# Side-chain changes in a minibinder against a probable Fe(2+)-trafficking protein

A site built from proline-rich loops and adjoining helices poses a mixed chemical problem: a binder must cover nonpolar rings while offering partners to the charged and polar groups it takes out of water. Here the site belongs to the probable Fe(2+)-trafficking protein of Polaromonas sp., and the binder is a 68-residue helical miniprotein. All structures and effects on binding come from computation and await testing in the laboratory.

Target sequence: MARMVKCIKLGREAEGLDFPPYPGPLGKRLWEEVSKEAWADWMKQQTMLVNENRLNLADARARQYLARQMEKHFFGDGADAVQGYVPPSA

Starting binder: SMTIAEARRLAAKYQRKVKRIIEDFNRSGAGEMSDRASAAFWIHLQAAQNKLLFIERELARQGLTPDQ

Here is the predicted structure of the unmutated complex.
Amino acid sequence: MARMVKCIKLGREAEGLDFPPYPGPLGKRLWEEVSKEAWADWMKQQTMLVNENRLNLADARARQYLARQMEKHFFGDGADAVQGYVPPSA
Amino acid sequence: SMTIAEARRLAAKYQRKVKRIIEDFNRSGAGEMSDRASAAFWIHLQAAQNKLLFIERELARQGLTPDQ
Repeated sequence: MARMVKCIKLGREAEGLDFPPYPGPLGKRLWEEVSKEAWADWMKQQTMLVNENRLNLADARARQYLARQMEKHFFGDGADAVQGYVPPSA
Repeated sequence: SMTIAEARRLAAKYQRKVKRIIEDFNRSGAGEMSDRASAAFWIHLQAAQNKLLFIERELARQGLTPDQ
């Protein structure tokens, strides 16, 4: 029986992820609140962000940027109120 | 195109790979990883998740429009 979550992105119950798709507390929240459908939409959007911004995932700033975009995508802009913030280089 | 059975097998493979990558990260803790290790983790995670996404789209395509 598929695990169901009230998907924060779709605004309805939908099949949830089989396991946390990202490490740490953020991953647990995604597992609890995000459906497979919404996660697939994010993965597609993430690919576009990588291509449009020519992100190099070996660069810590690129990884931090994607993490911020993921949080904004699912949980909104209120959690990241610092506009123009550029994380320090690793 | 790959077959449905092959696609399901590959999806299970990459689901397990993603799960193992996340478990390894959680075990070692984010603050204890070198920058090289963090980069490798992110690259491997994204590659595995992208492959899984591709496979799931293939299953949806074959289920909606069977090809010869």

Each trial is compared with the parent, the best design up to that point. Residues belong to the binder unless marked as the target's.

## Along the two binder helices

Trial 1 makes Q15R/Q49A, replacing one glutamine in each helix of the starting design, which has no reliable placement on the target. The pair is predicted to be harmful. The variant's placement is also uncertain, so contacts cannot explain the loss.

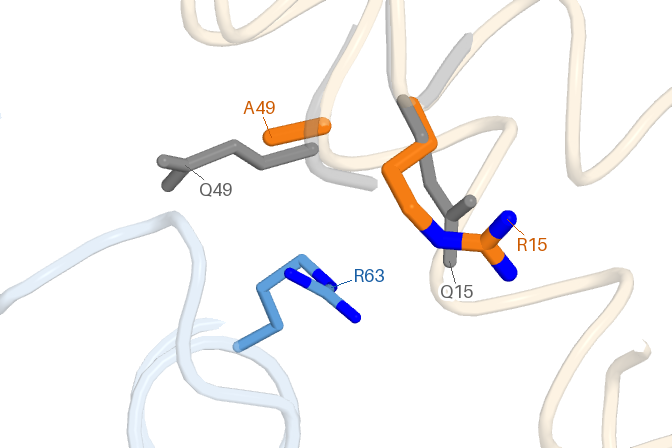
Q15R/Q49A with target R63, the old binder overlaid on the new pose; close-ups show old side chains in gray, new ones in orange and target residues in blue. The close-ups each come from a single predicted structure, whose polar contacts are dashed; the discussion ignores those that don't recur across predictions.

Trial 2, K19Y/A39Y, puts a tyrosine on each helix, at positions with no assignable partners. The changes are predicted to be harmless but bring no gain. The added rings leave the pose unsettled, and the parent stays.

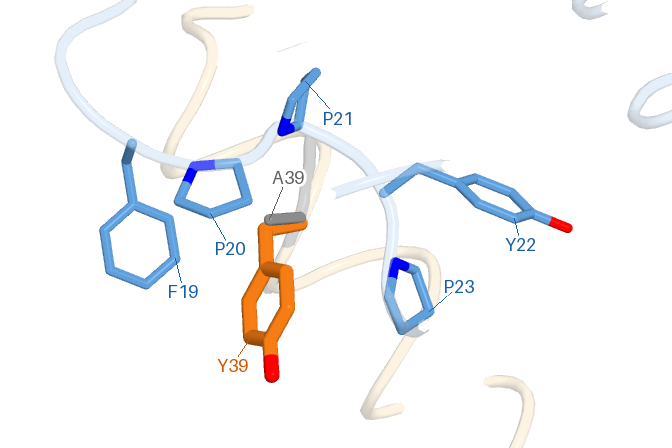
A39Y with target F19, P20, P21, Y22 and P23.

In trial 3, A39W replaces the same helix 2 alanine with tryptophan. The prediction is that this is harmful. Bulk could be a factor, but there is no dependable pose to show it.

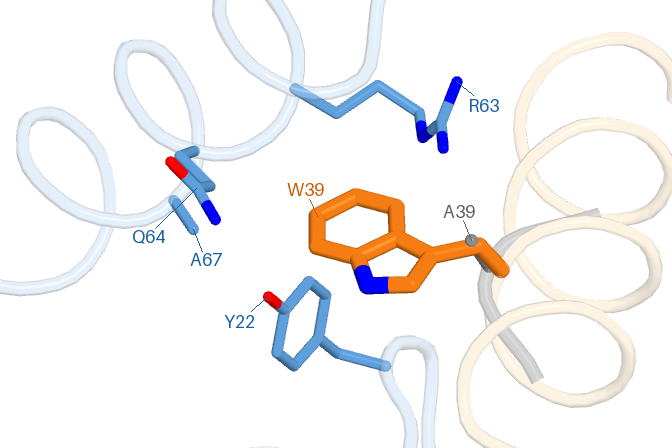
A39W with target Y22, R63, Q64 and A67.

Trial 4 tries A39I/Q46H, two turns apart on helix 2, where the parent's contacts are unknown. Together, the branched side chain and the imidazole are predicted to be harmful. The complex remains unresolved, and neither change can be blamed alone.

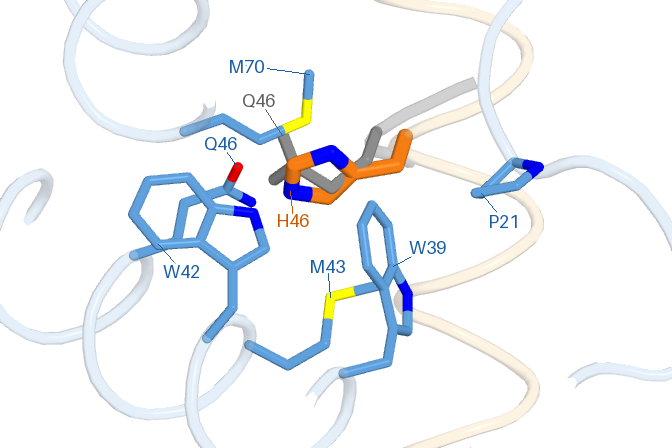
Binder Q46H with target P21, W39, W42, M43, Q46 and M70.

Trial 5 places aromatic rings at those two positions with A39W/Q46Y. The predicted effect is neutral. Since A39W alone is unfavorable, Y46 may offset its cost, although no trustworthy pose shows how.

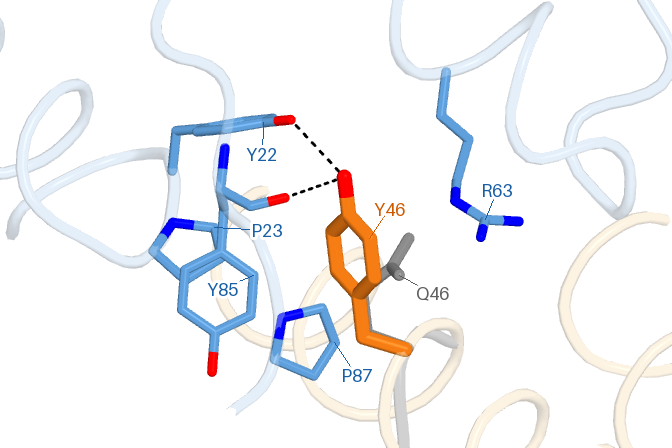
Binder Q46Y with target Y22, P23, R63, Y85 and P87.

I43W, in trial 6, enlarges a helix 2 isoleucine that has no established partner. It is predicted to be harmful. The extra nonpolar surface yields no defined interface, leaving the cause open.

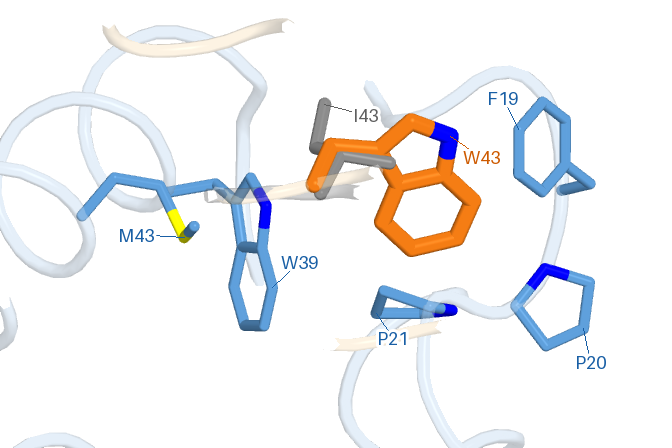
I43W with target F19, P20, P21, W39 and M43.

Trial 7, N26F/L45F, substitutes phenylalanine for a helix 1 amide and a helix 2 leucine, both without known contacts. A harmful effect is predicted. The binder's position is still too uncertain to suggest why.

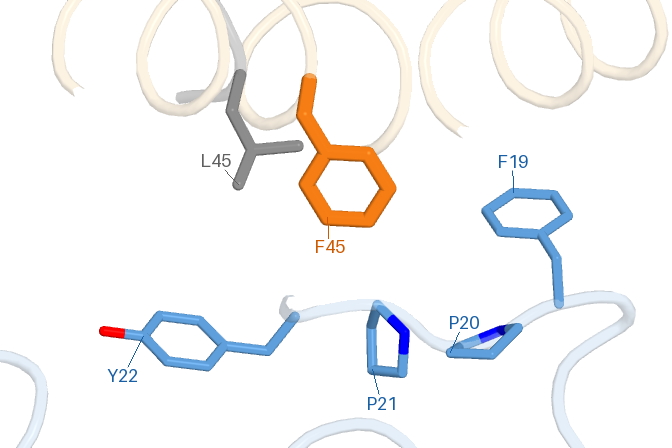
L45F with target F19, P20, P21 and Y22.

In trial 8, K51H exchanges a helix 2 lysine, its contacts also undetermined, for a shorter and mostly uncharged side chain. The change is predicted to be harmless, with no benefit. No clear pose emerges.

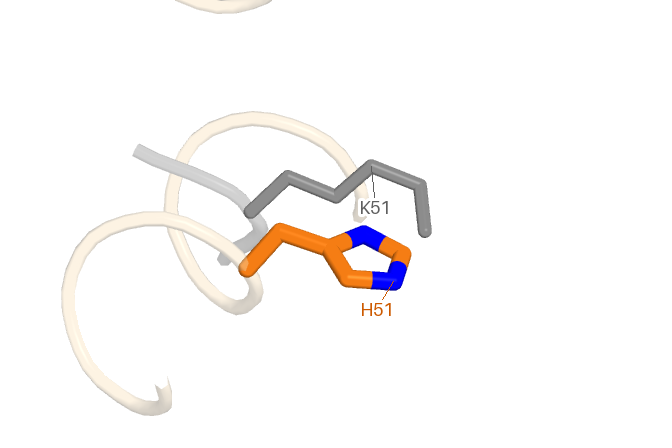
K51H, with no target residue near enough to draw.

Trial 9 makes V18M/Q46H, lengthening a helix 1 valine and revisiting histidine on helix 2; neither old residue has a defined partner. The pair is predicted to make little difference. Placement stays ambiguous, and the starting design is still the parent.

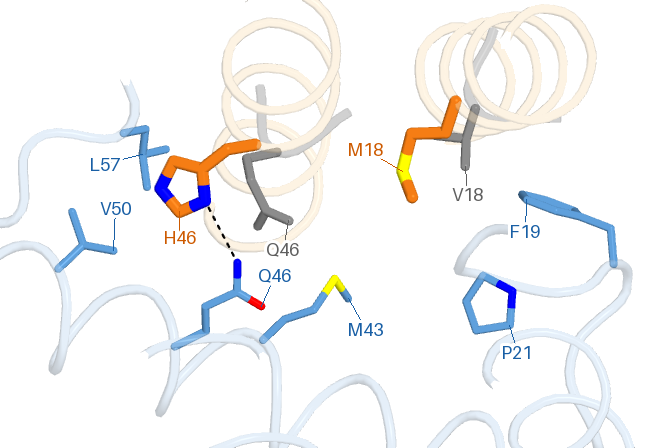
Binder V18M/Q46H with target F19, P21, M43, Q46, V50 and L57.

Trial 10, K19R/S38D, alters a helix 1 lysine and a helix 2 serine, neither with assignable contacts. The combination is predicted to be helpful and becomes the parent. The binder now takes a defined pose, with D38 forming a salt bridge to target R63, while R19 lies near the like-charged target K36. The salt bridge is the more plausible source of the gain, since a paired charge can fix a helix in register, but this trial does not separate the two changes.

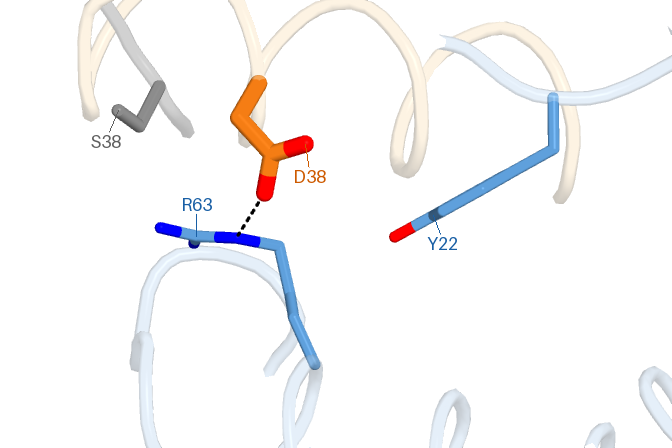
S38D with target Y22 and R63.

## Helix 1 and the target's proline-rich loop

Trial 11 applies Q15R to a helix 1 glutamine that makes no persistent target contact. The change is predicted to be helpful and is carried forward. R15 forms a salt bridge with target D18 and rests against target F19, while Q49 gains a hydrogen bond to the backbone of target P21. Arginine's reach and charge probably outweigh its closeness to the positive target K36. The same change appears in trial 1, but that variant lacks Q49, R19 and D38, which may explain the different outcome.

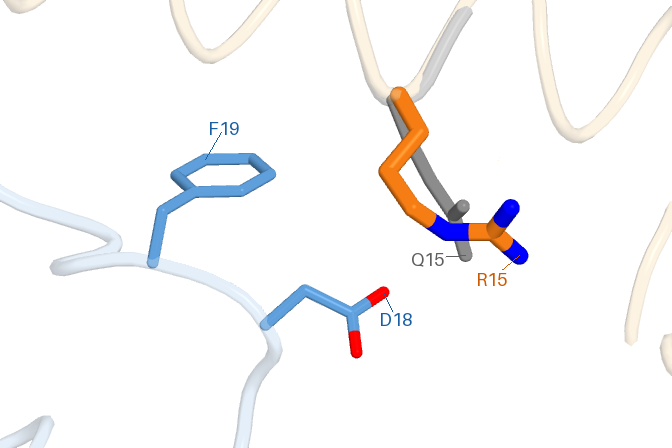
Q15R with target D18 and F19.

Trial 12, F25M, replaces a helix 1 ring that lies against target P23. It is predicted to be very helpful, and the variant becomes the parent. M25 keeps that partner, while A30 gains contact with target V86 and D38 adds packing against target R63. The local contact does not explain so large a gain; a slimmer, flexible side chain may let the binder seat better elsewhere.

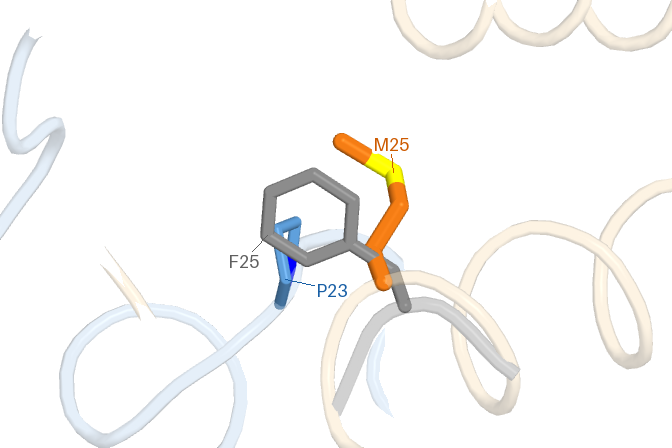
F25M with target P23.

In trial 13, E23T removes a helix 1 charge with no lasting target partner. The change is predicted to be harmless, though no better, and is not kept. T23 only grazes target F19. I22 shifts from target P23 to target F19, R15 and V18 lose their packing on that ring, and W42 picks up target L57 and L66. These exchanges appear to cancel.

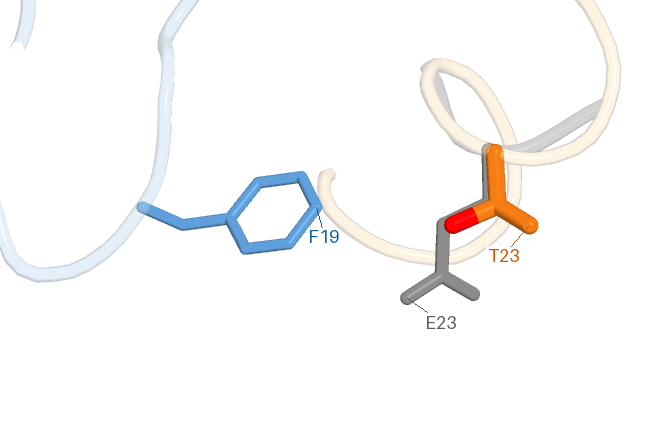
E23T with target F19.

## The margins of the interface

Trial 14 makes R36E/D67N. R36, on helix 2, has no regular target contact, and D67, in the tail, sits near the like-charged target D18. The predicted result is neutral, so the parent stands. Neither new residue steadily engages the target. Binder Q46 and N50 gain hydrogen bonds to target Q46 and T47, respectively, but W42 loses target P23 and Y85. The lost packing may offset both the new bonds and any relief from repulsion.

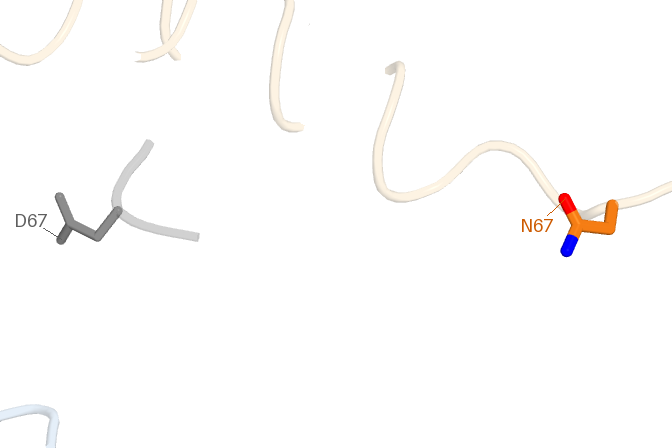
D67N, with no target residue within drawing range.

Trial 15, L10Q/R19K, changes two helix 1 residues: L10 makes no consistent contact, and R19 leans on target F19. The pair is predicted to be harmless without improving on the parent, and is dropped. Q10 remains unengaged and K19 covers the same ring, suggesting that either long basic side chain can serve. This also hints that K19R is not the main contributor in trial 10.

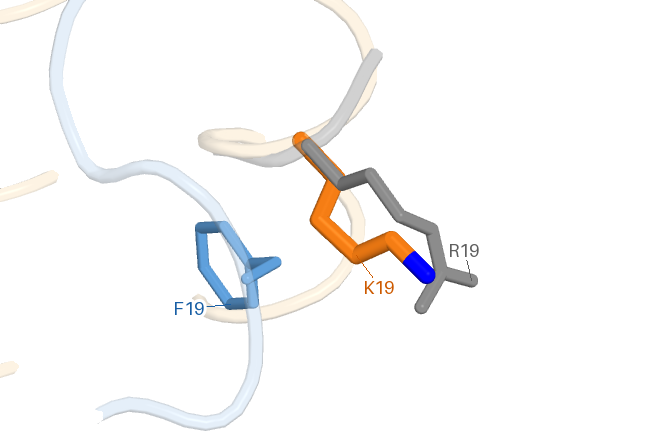
R19K with target F19.

## The connecting loop and the start of helix 2

Trial 16 introduces G31L in the loop between the helices, where the glycine backbone hydrogen-bonds to target S89. The change is predicted to be harmful. L31 contacts target G24 instead, and M33 meets target R63, Q64 and A67. Meanwhile A30 loses target V86, and D35 loses both its salt bridge with target R63 and its packing against target P88. Glycine probably allows a close approach to the target's C-terminal segment that leucine cannot match.

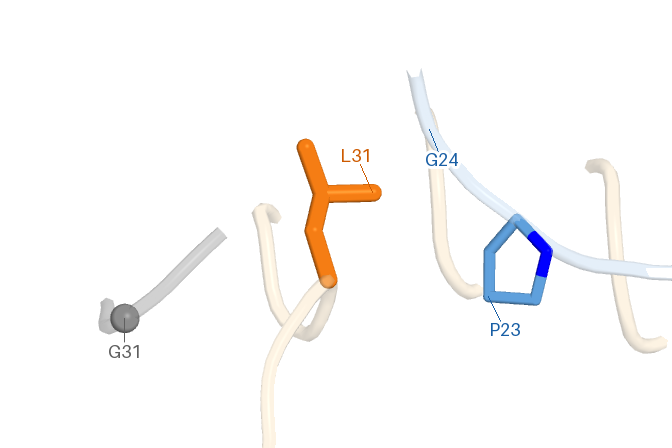
G31L with target P23 and G24.

Trial 17, D35Y, replaces the helix 2 aspartate that pairs with target R63 and touches target P88. This is predicted to be very harmful. Y35 lies against target R63, Q64 and A67 and makes a backbone hydrogen bond to that arginine, but the salt bridge is gone. On helix 1, R15 loses target D18 and F19. Losing the charge while adding bulk seems to shift the whole binder, at a cost the new packing does not repay.

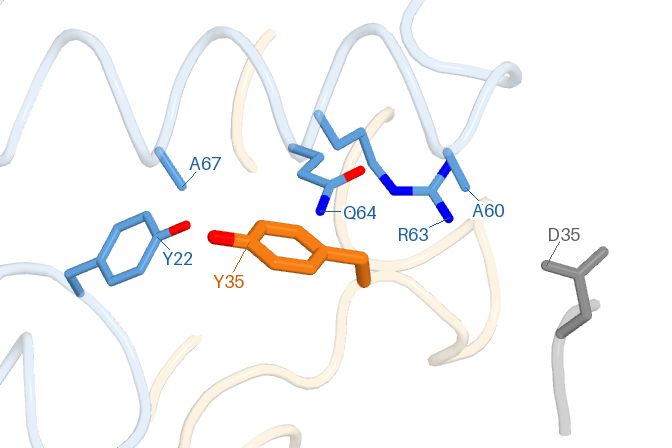
D35Y with target Y22, A60, R63, Q64 and A67.

Trial 18 restores the original serine with D38S. In the parent, D38 forms a salt bridge with target R63, hydrogen-bonds to target Y85, and packs against both and target P88. The reversion is predicted to be very harmful. S38 only brushes target R63 and A90, and the R15 salt bridge and the A30 contact with target V86 disappear. This single change isolates position 38 and suggests that its carboxylate holds the wider interface in place.

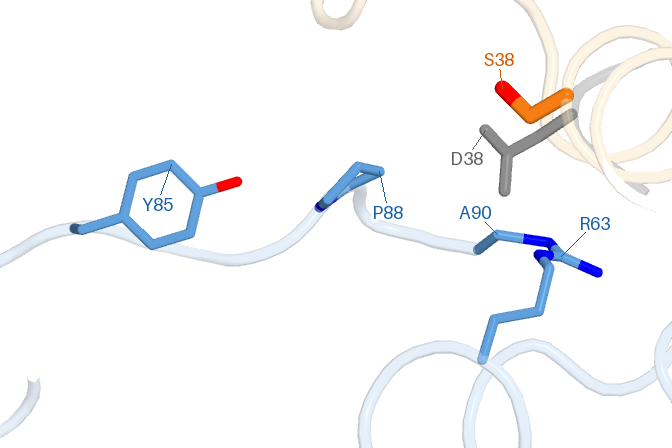
D38S with target R63, Y85, P88 and A90.

## The whole interface

The best design comes from trial 12 and carries Q15R/K19R/F25M/S38D. It is predicted to be far better than the start, with moderate confidence in the modelled interface.

Final binder: SMTIAEARRLAAKYRRKVRRIIEDMNRSGAGEMSDRADAAFWIHLQAAQNKLLFIERELARQGLTPDQ

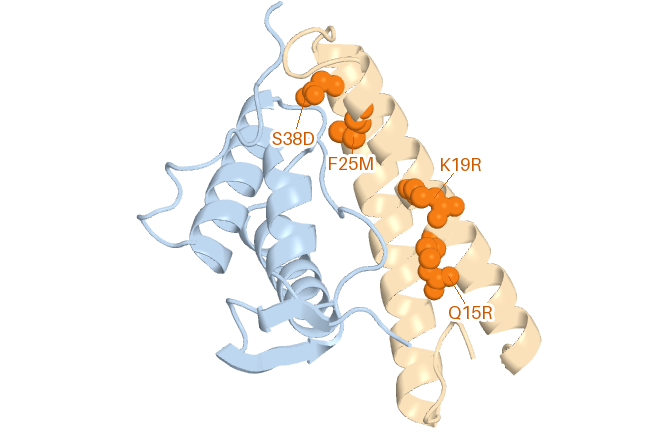
The final complex, with the target in pale blue, the binder in pale orange and side chains that differ from the start as orange spheres.

The predictions favor a binder that meets this target's charges at two places: aspartates at 35 and 38 for target R63, and arginine at 15 for target D18. They also favor flexible methionine over phenylalanine at 25, against target P23, and glycine at 31, beside target S89. Either arginine or lysine appears to suit position 19.

Nonpolar packing fills out the modelled interface, with V18 on target F19, I22 on target P21 to P23, and W42 among target Y22, P23, R63 and Y85. The amides of N26 and Q49 bond to the target's backbone. These roles rest on the model, as no trial changes any of those residues alone.

The predictions argue against replacing either of the two aspartates with the neutral residues tried, or putting a bulky side chain at 31. Adding aromatic rings to a binder with no settled pose brings no predicted gain here, and neither do new contacts won at the expense of the salt bridges.